# Designing an antibody against a PKD domain-containing protein

How can an antibody grip a surface where greasy side chains lie among threonines and acids? Hydrophobic groups favor burial, but hydroxyls and carboxylates need new partners when they lose their water. This is the problem posed by a patch of strands and loops on a PKD domain-containing protein from Methanococcoides vulcani.

Target: YTVNLTVSNGNGTDTQIKTNYITVIESVMPVADFTANVTEGIAPLTVAFTDNSTDAISWAWDIDDNGTVDYTTQNPVHTYTIPGLYTVNLTVSNGNGTDTKTITDYITVIEPVMPVADFTANVTEGIAPLTVA

Starting antibody Fv: VH: EVQLQESGPSLVKPSQTLSLTCSVTGDSVSSGKWSWIRKFPGNKLEYMGYIDHDGDTYYHPSLKSRISITRDTSKNQHYLQLSSVTTEDTATYYCANTKRGYWGEGTLVTVSA VL: DIVLTQSPATLSVTPGDSVSLSCRASQSVDVKLHWYQQKSHESPRLLIKYVNQLQSGIPSRFSGSGSGTDFTLSINSVETEDFGMYFCQQTKSLPYTFGGGTKLEIK

The two are predicted to dock like this:
């Protein structure tokens, strides 16, 4: 940028023209980014999330996209106990603003498979139903 | 209701580039993984590759030098390009989001002189 | 690549019969094995995810079992609408792979 600068003090005024005199220092907006150590497994599934954000000083994790912040730590660990597909949001902030990254269907939690009884009596008593209508 | 529809030429000459479009309604192509799968004569299915939520791609190793999967989020479409085709690329091509069980209707592409 | 071998290649049955279709993996796929049905001139239809999770809208006469390398799709009392191709798919390792299919046809 070329800028005309006029400065004043109690003694006088000076005006100077400088090409490239002012380097515009942008306020740095945060950029949300994250990964997980695993994205798929049988319930209960423990997932360690890693923050990869730039210029962030605070973190808000919604690990099931229900609108509630679940963690405010930088690298949370969460255990999913209910099978399903989970969308994960990370909102980060600094003094200049916020940014949110959403990864839809990021974590897949699989229902455990029960062993098939191979005895002719085929006792299913106490076996959790694994078939979902 | 999510719907996927393939479009593109049904006949391509050898050495040319096959270009297909998948139009998605009811879901966003920036959401999840969107795949291309083809079915050869004789009922053999091949998973060709995908584009994910970040726009990162995976390609089957046998196709890696010839395949490109891209997207346009403003049109809610993703695309397959397969270069240097031969008659062995004759197949029905499907776009899909297999995690959700969404499949397009499929389009038969014949490669012949 | 993980090879999925389906057997038999063709299964001829009368409506009302109960059948089992086999899918064998060349190495463990844990529970990441899925089943598709494909009728003539249709796209594949997901029946079962993760071995035994029956998908919405799929009749309860379909069921799945197995783990590791050996998997079975069972159809209790086959109906005329069930004839067509059946494929297994693994999603344990890229490239994801499909079996060669079993054709279920009327006797």
């Amino acid at each position: 940028y070329t800028v005309n600068l006029t400065v004043s003090n109690g003694n006088g005024t000076d005006t100077q023209i400088k090409t490239n005199y002012i380097t515009v220092i942008e306020s740095v907006m945060p950029v949300a980014d994250f990964t997980a150590n695993v994205t798929e497994g049988i319930a209960p599934l423990t997932v360690a999330f890693t923050d990869n954000s730039t210029d962030a000083i605070s973190w808000a994790w919604d690990i099931d996209d229900n609108g509630t912040v679940d963690y405010t730590t930088q690298n949370p660990v969460h255990t999913y106990t209910i099978p399903g597909l989970y969308t994960v949001n990370l909102t980060v902030s600094n003094g200049n603003g916020t940014d949110t990254k959403t990864i839809t269907d990021y974590i897949t939690v699989i229902e455990p498979v029960m062993p098939v009884a191979d005895f002719t009596a085929n006792v299913t008593e106490g076996i959790a139903p694994l078939t979902v209508a | 209701e999510v719907q996927l529809q393939e479009s593109g030429p049904s006949l391509v000459k050898p050495s040319q580039t096959l270009s297909l479009t998948c139009s998605v309604t009811g879901d966003s192509v920036s959401s999840g993984k969107w795949s291309w799968i083809r079915k050869f004569p004789g009922n053999k299915l091949e998973y060709m590759g995908y584009i994910d939520h970040d726009g990162d791609t995976y390609y089957h190793p046998s196709l890696k030098s010839r395949i490109s999967i891209t997207r346009d989020t403003s049109k809610n479409q993703h695309y397959l390009q397969l270069s240097s085709v031969t008659t062995e690329d004759t197949a029905t091509y499907y776009c899909a989001n297999t995690k959700r069980g969404y499949w397009g209707e499929g389009t038969l592409v014949t490669v012949s002189a | 690549d993980i090879v999925l071998t389906q057997s038999p290649a063709t299964l001829s049955v009368t409506p009302g019969d109960s059948v089992s279709l086999s899918c064998r993996a060349s190495q463990s796929v844990d529970v990441k094995l899925h089943w598709y049905q494909q009728k003539s001139h249709e796209s594949p239809r997901l029946l079962i995810k993760y071995v035994n999770q029956l998908q919405s809208g799929i009749p309860s006469r379909f069921s799945g079992s197995g783990s590791g390398t050996d998997f079975t799709l069972s159809i209790n009392s086959v109906e005329t609408e069930d004839f067509g191709m059946y494929f297994c798919q693994q999603t344990k390792s890229l490239p994801y792979t499909f079996g060669g299919g079993t054709k279920l046809e009327i006797k």

All structures and binding effects described here are computed predictions, and none was measured in a laboratory. Numbering runs sequentially along each chain, without an antibody scheme. Antibody residues are marked heavy or light, and the starting design is the first lead.

## Heavy CDR3 and light CDR1

Round 1. What happens when heavy R100W is combined with light V31R?

Result: The design ranks far worse, and both edits are dropped. In the current lead, heavy Arg100 forms a salt bridge with target Asp105 and rests on target Leu85, while light Val31 nestles against target Ile42, Ile110 and Val113. The variant cannot be placed reliably. Losing the charge pair or pushing arginine into a hydrophobic patch could each be responsible.

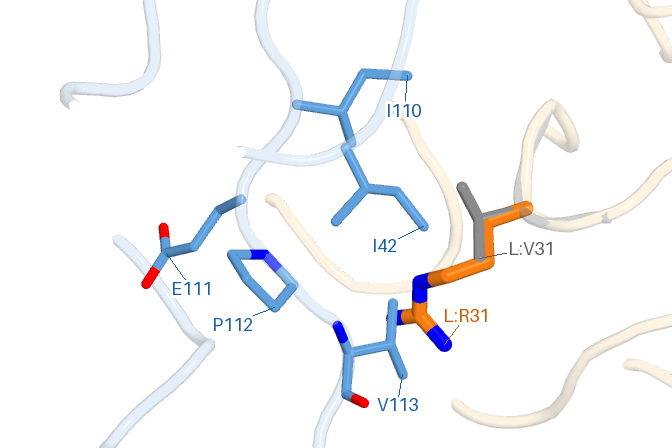
Light V31R is overlaid on the earlier pose near target Ile42, Ile110 and Val113, with the old side chain gray, the new one orange and the target blue. The close-ups each come from a single predicted structure, whose polar contacts are dashed; the description keeps to bonds found in a majority of the models.

Round 2. How does heavy K99Y fare?

Result: Predicted affinity is far lower, so lysine stays. Heavy Lys99 lies against target Leu85 and hydrogen bonds to target Thr108, whereas tyrosine yields no dependable binding mode. A rigid, neutral ring probably cannot replace a flexible cation near the target's acids.

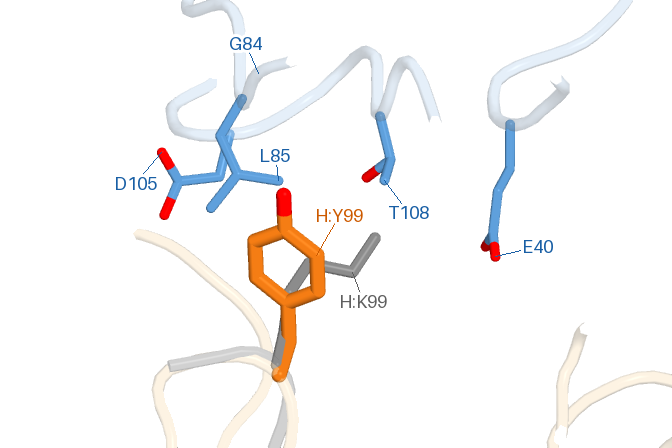
Heavy K99Y is overlaid on the earlier pose beside target Leu85, Asp105 and Thr108.

Round 3. What does heavy R100K do?

Result: The ranking is about the same, and arginine is retained. Lysine preserves the salt bridge to target Asp105 but loses contact with target Leu85, suggesting that charge matters more here than packing.

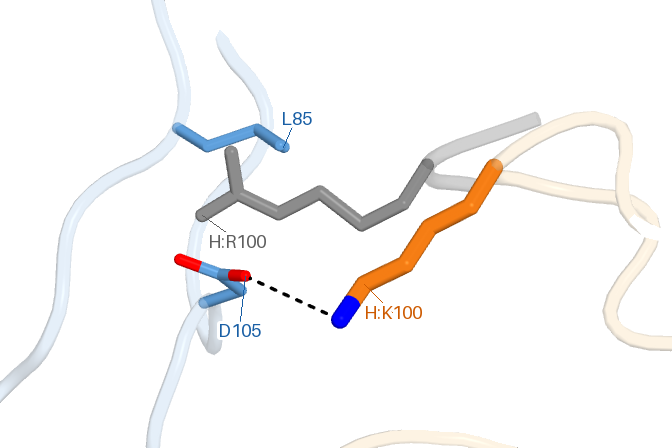
Heavy R100K is shown with target Leu85 and Asp105.

## Heavy CDR1 and the CDR2 loops

Round 4. What comes of adding a methyl group through heavy S31T?

Result: The design ranks better and becomes the current lead. Serine touches and hydrogen bonds to target Thr104. Threonine keeps that bond, adds one between their backbones, and leans on target Thr102. Its branched side chain may favor an extended backbone suited to this pairing. Elsewhere, heavy Lys99 trades its bond to target Thr108 for one to the backbone of target Asp105, and light Val31 loses touch with target Ile42.

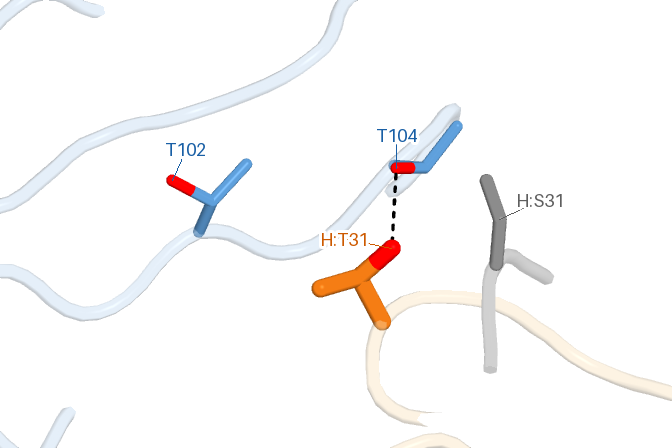
Heavy S31T is shown with target Thr102 and Thr104.

Round 5. How do heavy D54G and light Y50M perform together?

Result: They rank far worse and are discarded. Heavy Asp54 forms a salt bridge with target Lys101, despite sitting near the like-charged target Asp33. Light Tyr50 hydrogen bonds to target Glu40 and covers target Thr108 and Ile110. Glycine and methionine cannot reproduce these polar links, and either loss might explain why the variant's placement is uncertain.

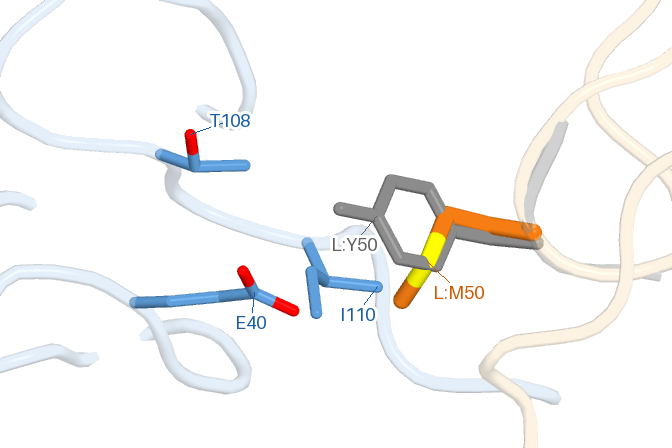
Light Y50M is overlaid on the earlier pose beside target Glu40, Thr108 and Ile110.

Round 6. What follows from heavy H53K plus heavy R100S?

Result: Predicted affinity is much lower, and the current lead stands. Heavy His53 sits against target Ile103 and Tyr106, while heavy Arg100 pairs with target Asp105. No convincing complex emerges after the edits. Lysine brings charge to a largely hydrophobic spot and serine removes it from a salt bridge, so both are suspects.

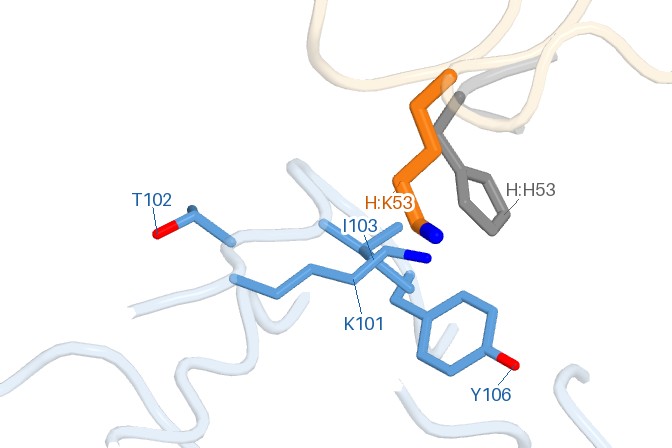
Heavy H53K is overlaid on the earlier pose near target Lys101, Ile103 and Tyr106.

Round 7. What is the effect of light N52Q?

Result: Predicted affinity is higher, and the edit is kept. Asparagine only grazes target Val113, whereas glutamine hydrogen bonds to the backbone of target Pro112. The extra methylene apparently brings the amide within reach of that loop.

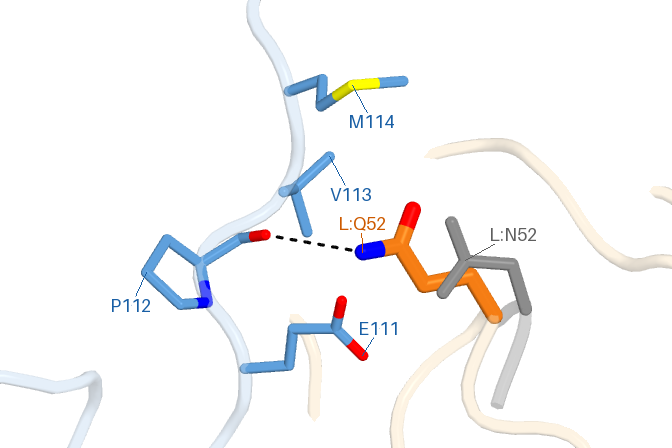
Light N52Q is shown with target Glu111, Pro112 and Val113.

## The rim of the interface

Round 8. Where do heavy S30A and light T91S leave the design?

Result: It ranks better, and both edits carry forward. Neither position touches the target consistently before or after, so the contacts do not explain the gain, and neither edit can be credited alone.

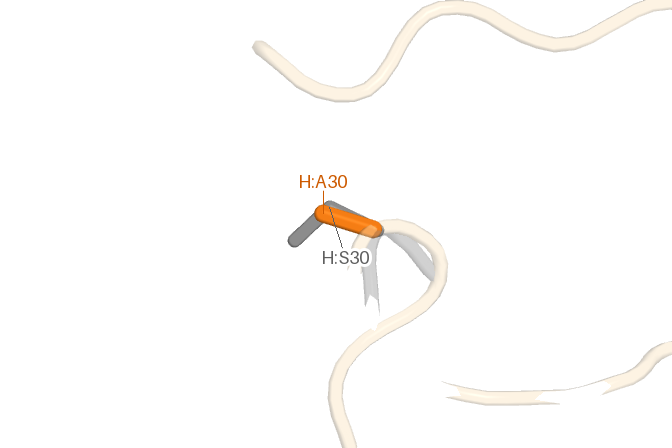
Heavy S30A is shown with no target residue close enough to draw.

Round 9. What changes with heavy D27T?

Result: Predicted affinity is essentially unchanged, and the edit is not adopted. Aspartate merely brushes target Thr104, and threonine makes no lasting contact, so this side chain seems to contribute little.

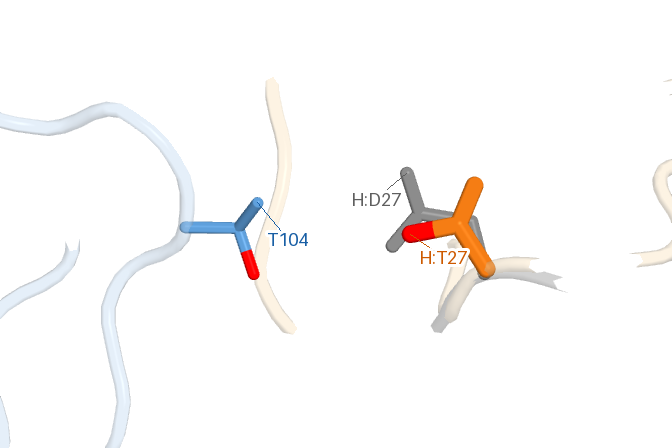
Heavy D27T is shown with target Thr104.

Round 10. How does the pairing of heavy S28P and light Q53T turn out?

Result: It ranks better and gives a new lead. Light Gln53 scarcely meets target Glu111, but threonine hydrogen bonds to it. Heavy position 28 has no persistent target contact either way. The new bond is a plausible cause, although proline might also help by stiffening its loop.

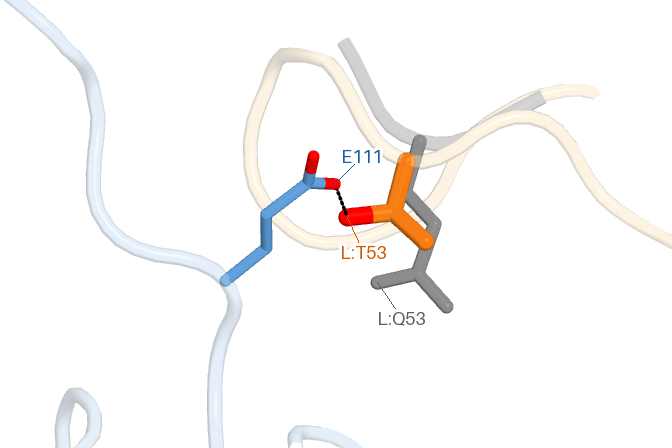
Light Q53T is shown with target Glu111.

## The target's isoleucines and their neighbors

Round 11. What do heavy G55A and light V31I bring?

Result: The design ranks about level, so neither edit is kept. Light Val31 touches target Ile110, and isoleucine also reaches target Ile42. Heavy position 55 engages the target in neither form. Extra hydrophobic contact seems to add little here, unless the edits offset each other.

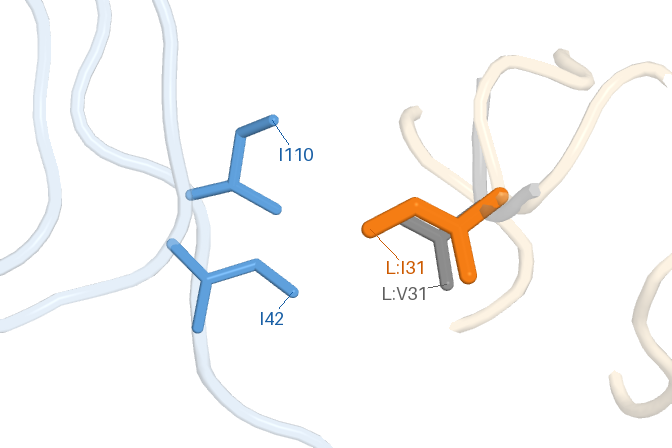
Light V31I is shown with target Ile42 and Ile110.

Round 12. How does the design respond to heavy H53L?

Result: It ranks far worse, and histidine remains. Both side chains lie against target Ile103, so the contacts leave the drop unexplained. Histidine's flat shape or polar nitrogens may supply something leucine lacks.

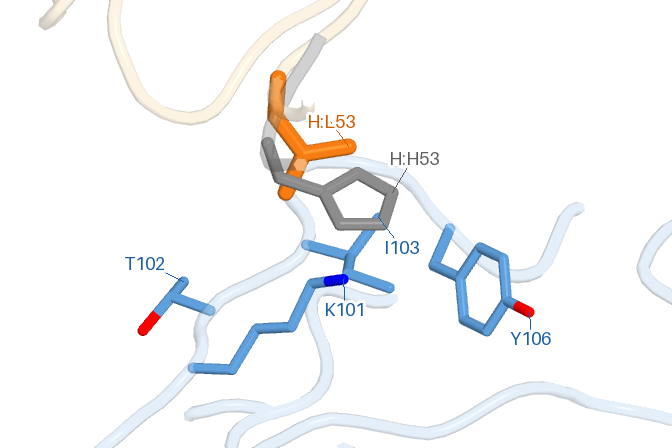
Heavy H53L is shown with target Lys101, Ile103 and Tyr106.

Round 13. What happens with heavy W34R and light Q52N?

Result: Predicted affinity is far lower, and both edits are rejected. In the current lead, light Gln52 bonds to the backbone of target Glu111 and Pro112 and rests on target Val113. Asparagine holds none of these contacts. Light Val31 also loses target Ile110, and light Thr53 loses its bond to target Glu111. This agrees with round 7, but heavy W34R may share the blame: although that position makes no regular target contact in either form, replacing tryptophan could disturb the antibody's own packing.

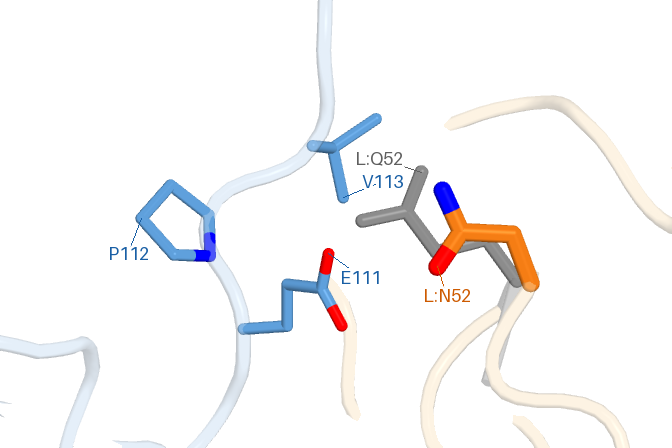
Light Q52N is shown with target Glu111, Pro112 and Val113.

Round 14. What is the outcome of heavy G32Q with light Y50V?

Result: The pair ranks far worse and is set aside. Light Tyr50 hydrogen bonds to target Glu40 and spreads over it and target Thr108 and Ile110, while heavy Gly32 only skims target Thr104. The variant has no trustworthy fit. Valine lacks tyrosine's reach and hydroxyl, but glutamine could also crowd or strain the heavy loop.

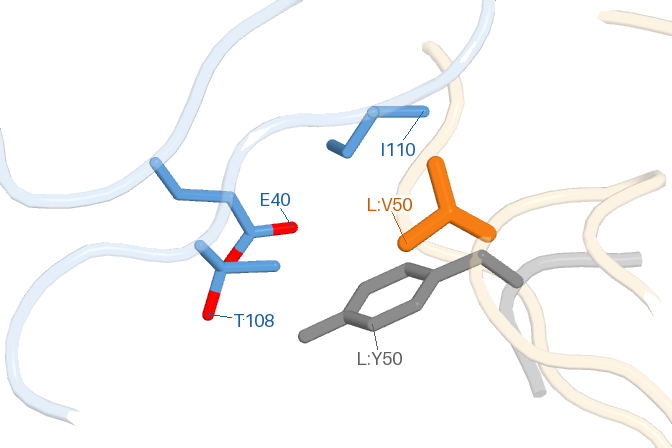
Light Y50V is overlaid on the earlier pose beside target Glu40, Thr108 and Ile110.

## The whole interface

The best design is the lead from round 10, which ranks far better than the start. It carries heavy S28P, S30A and S31T with light N52Q, Q53T and T91S.

Final design: VH: EVQLQESGPSLVKPSQTLSLTCSVTGDPVATGKWSWIRKFPGNKLEYMGYIDHDGDTYYHPSLKSRISITRDTSKNQHYLQLSSVTTEDTATYYCANTKRGYWGEGTLVTVSA VL: DIVLTQSPATLSVTPGDSVSLSCRASQSVDVKLHWYQQKSHESPRLLIKYVQTLQSGIPSRFSGSGSGTDFTLSINSVETEDFGMYFCQQSKSLPYTFGGGTKLEIK

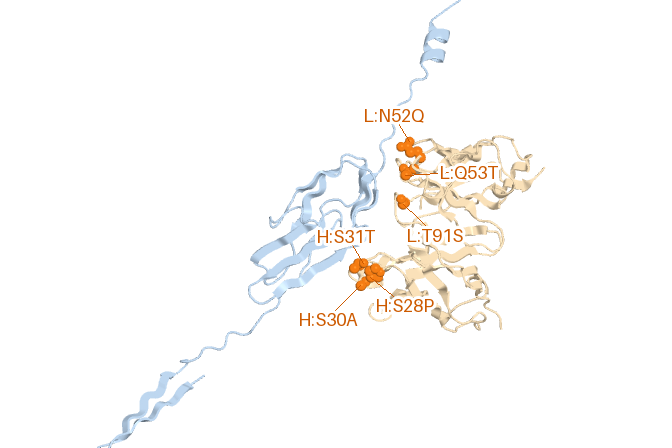
The final complex shows the target in pale blue and the antibody in pale orange, with side chains that differ from the start as orange spheres.

On the heavy chain, the predictions favor threonine at 31 beside target Thr104, histidine at 53 against target Ile103, and positive charges near target Asp105: lysine at 99 and arginine or lysine at 100. On the light chain, they favor glutamine at 52, long enough to reach the target's loop backbone.

Paired edits give less direct support for heavy Asp54 opposite target Lys101, light Tyr50 spanning target Glu40 and Ile110, light Thr53 bonding to target Glu111, and valine or isoleucine at light 31. Light Lys32 forms a modelled salt bridge with target Glu40 but is untested.

The predictions argue against removing the heavy CDR3 charges, placing cations against the target's isoleucines, or replacing the rings of heavy His53 and, less certainly, light Tyr50 and heavy Trp34. They favor keeping these features while adding hydrogen bonds to the target's loops.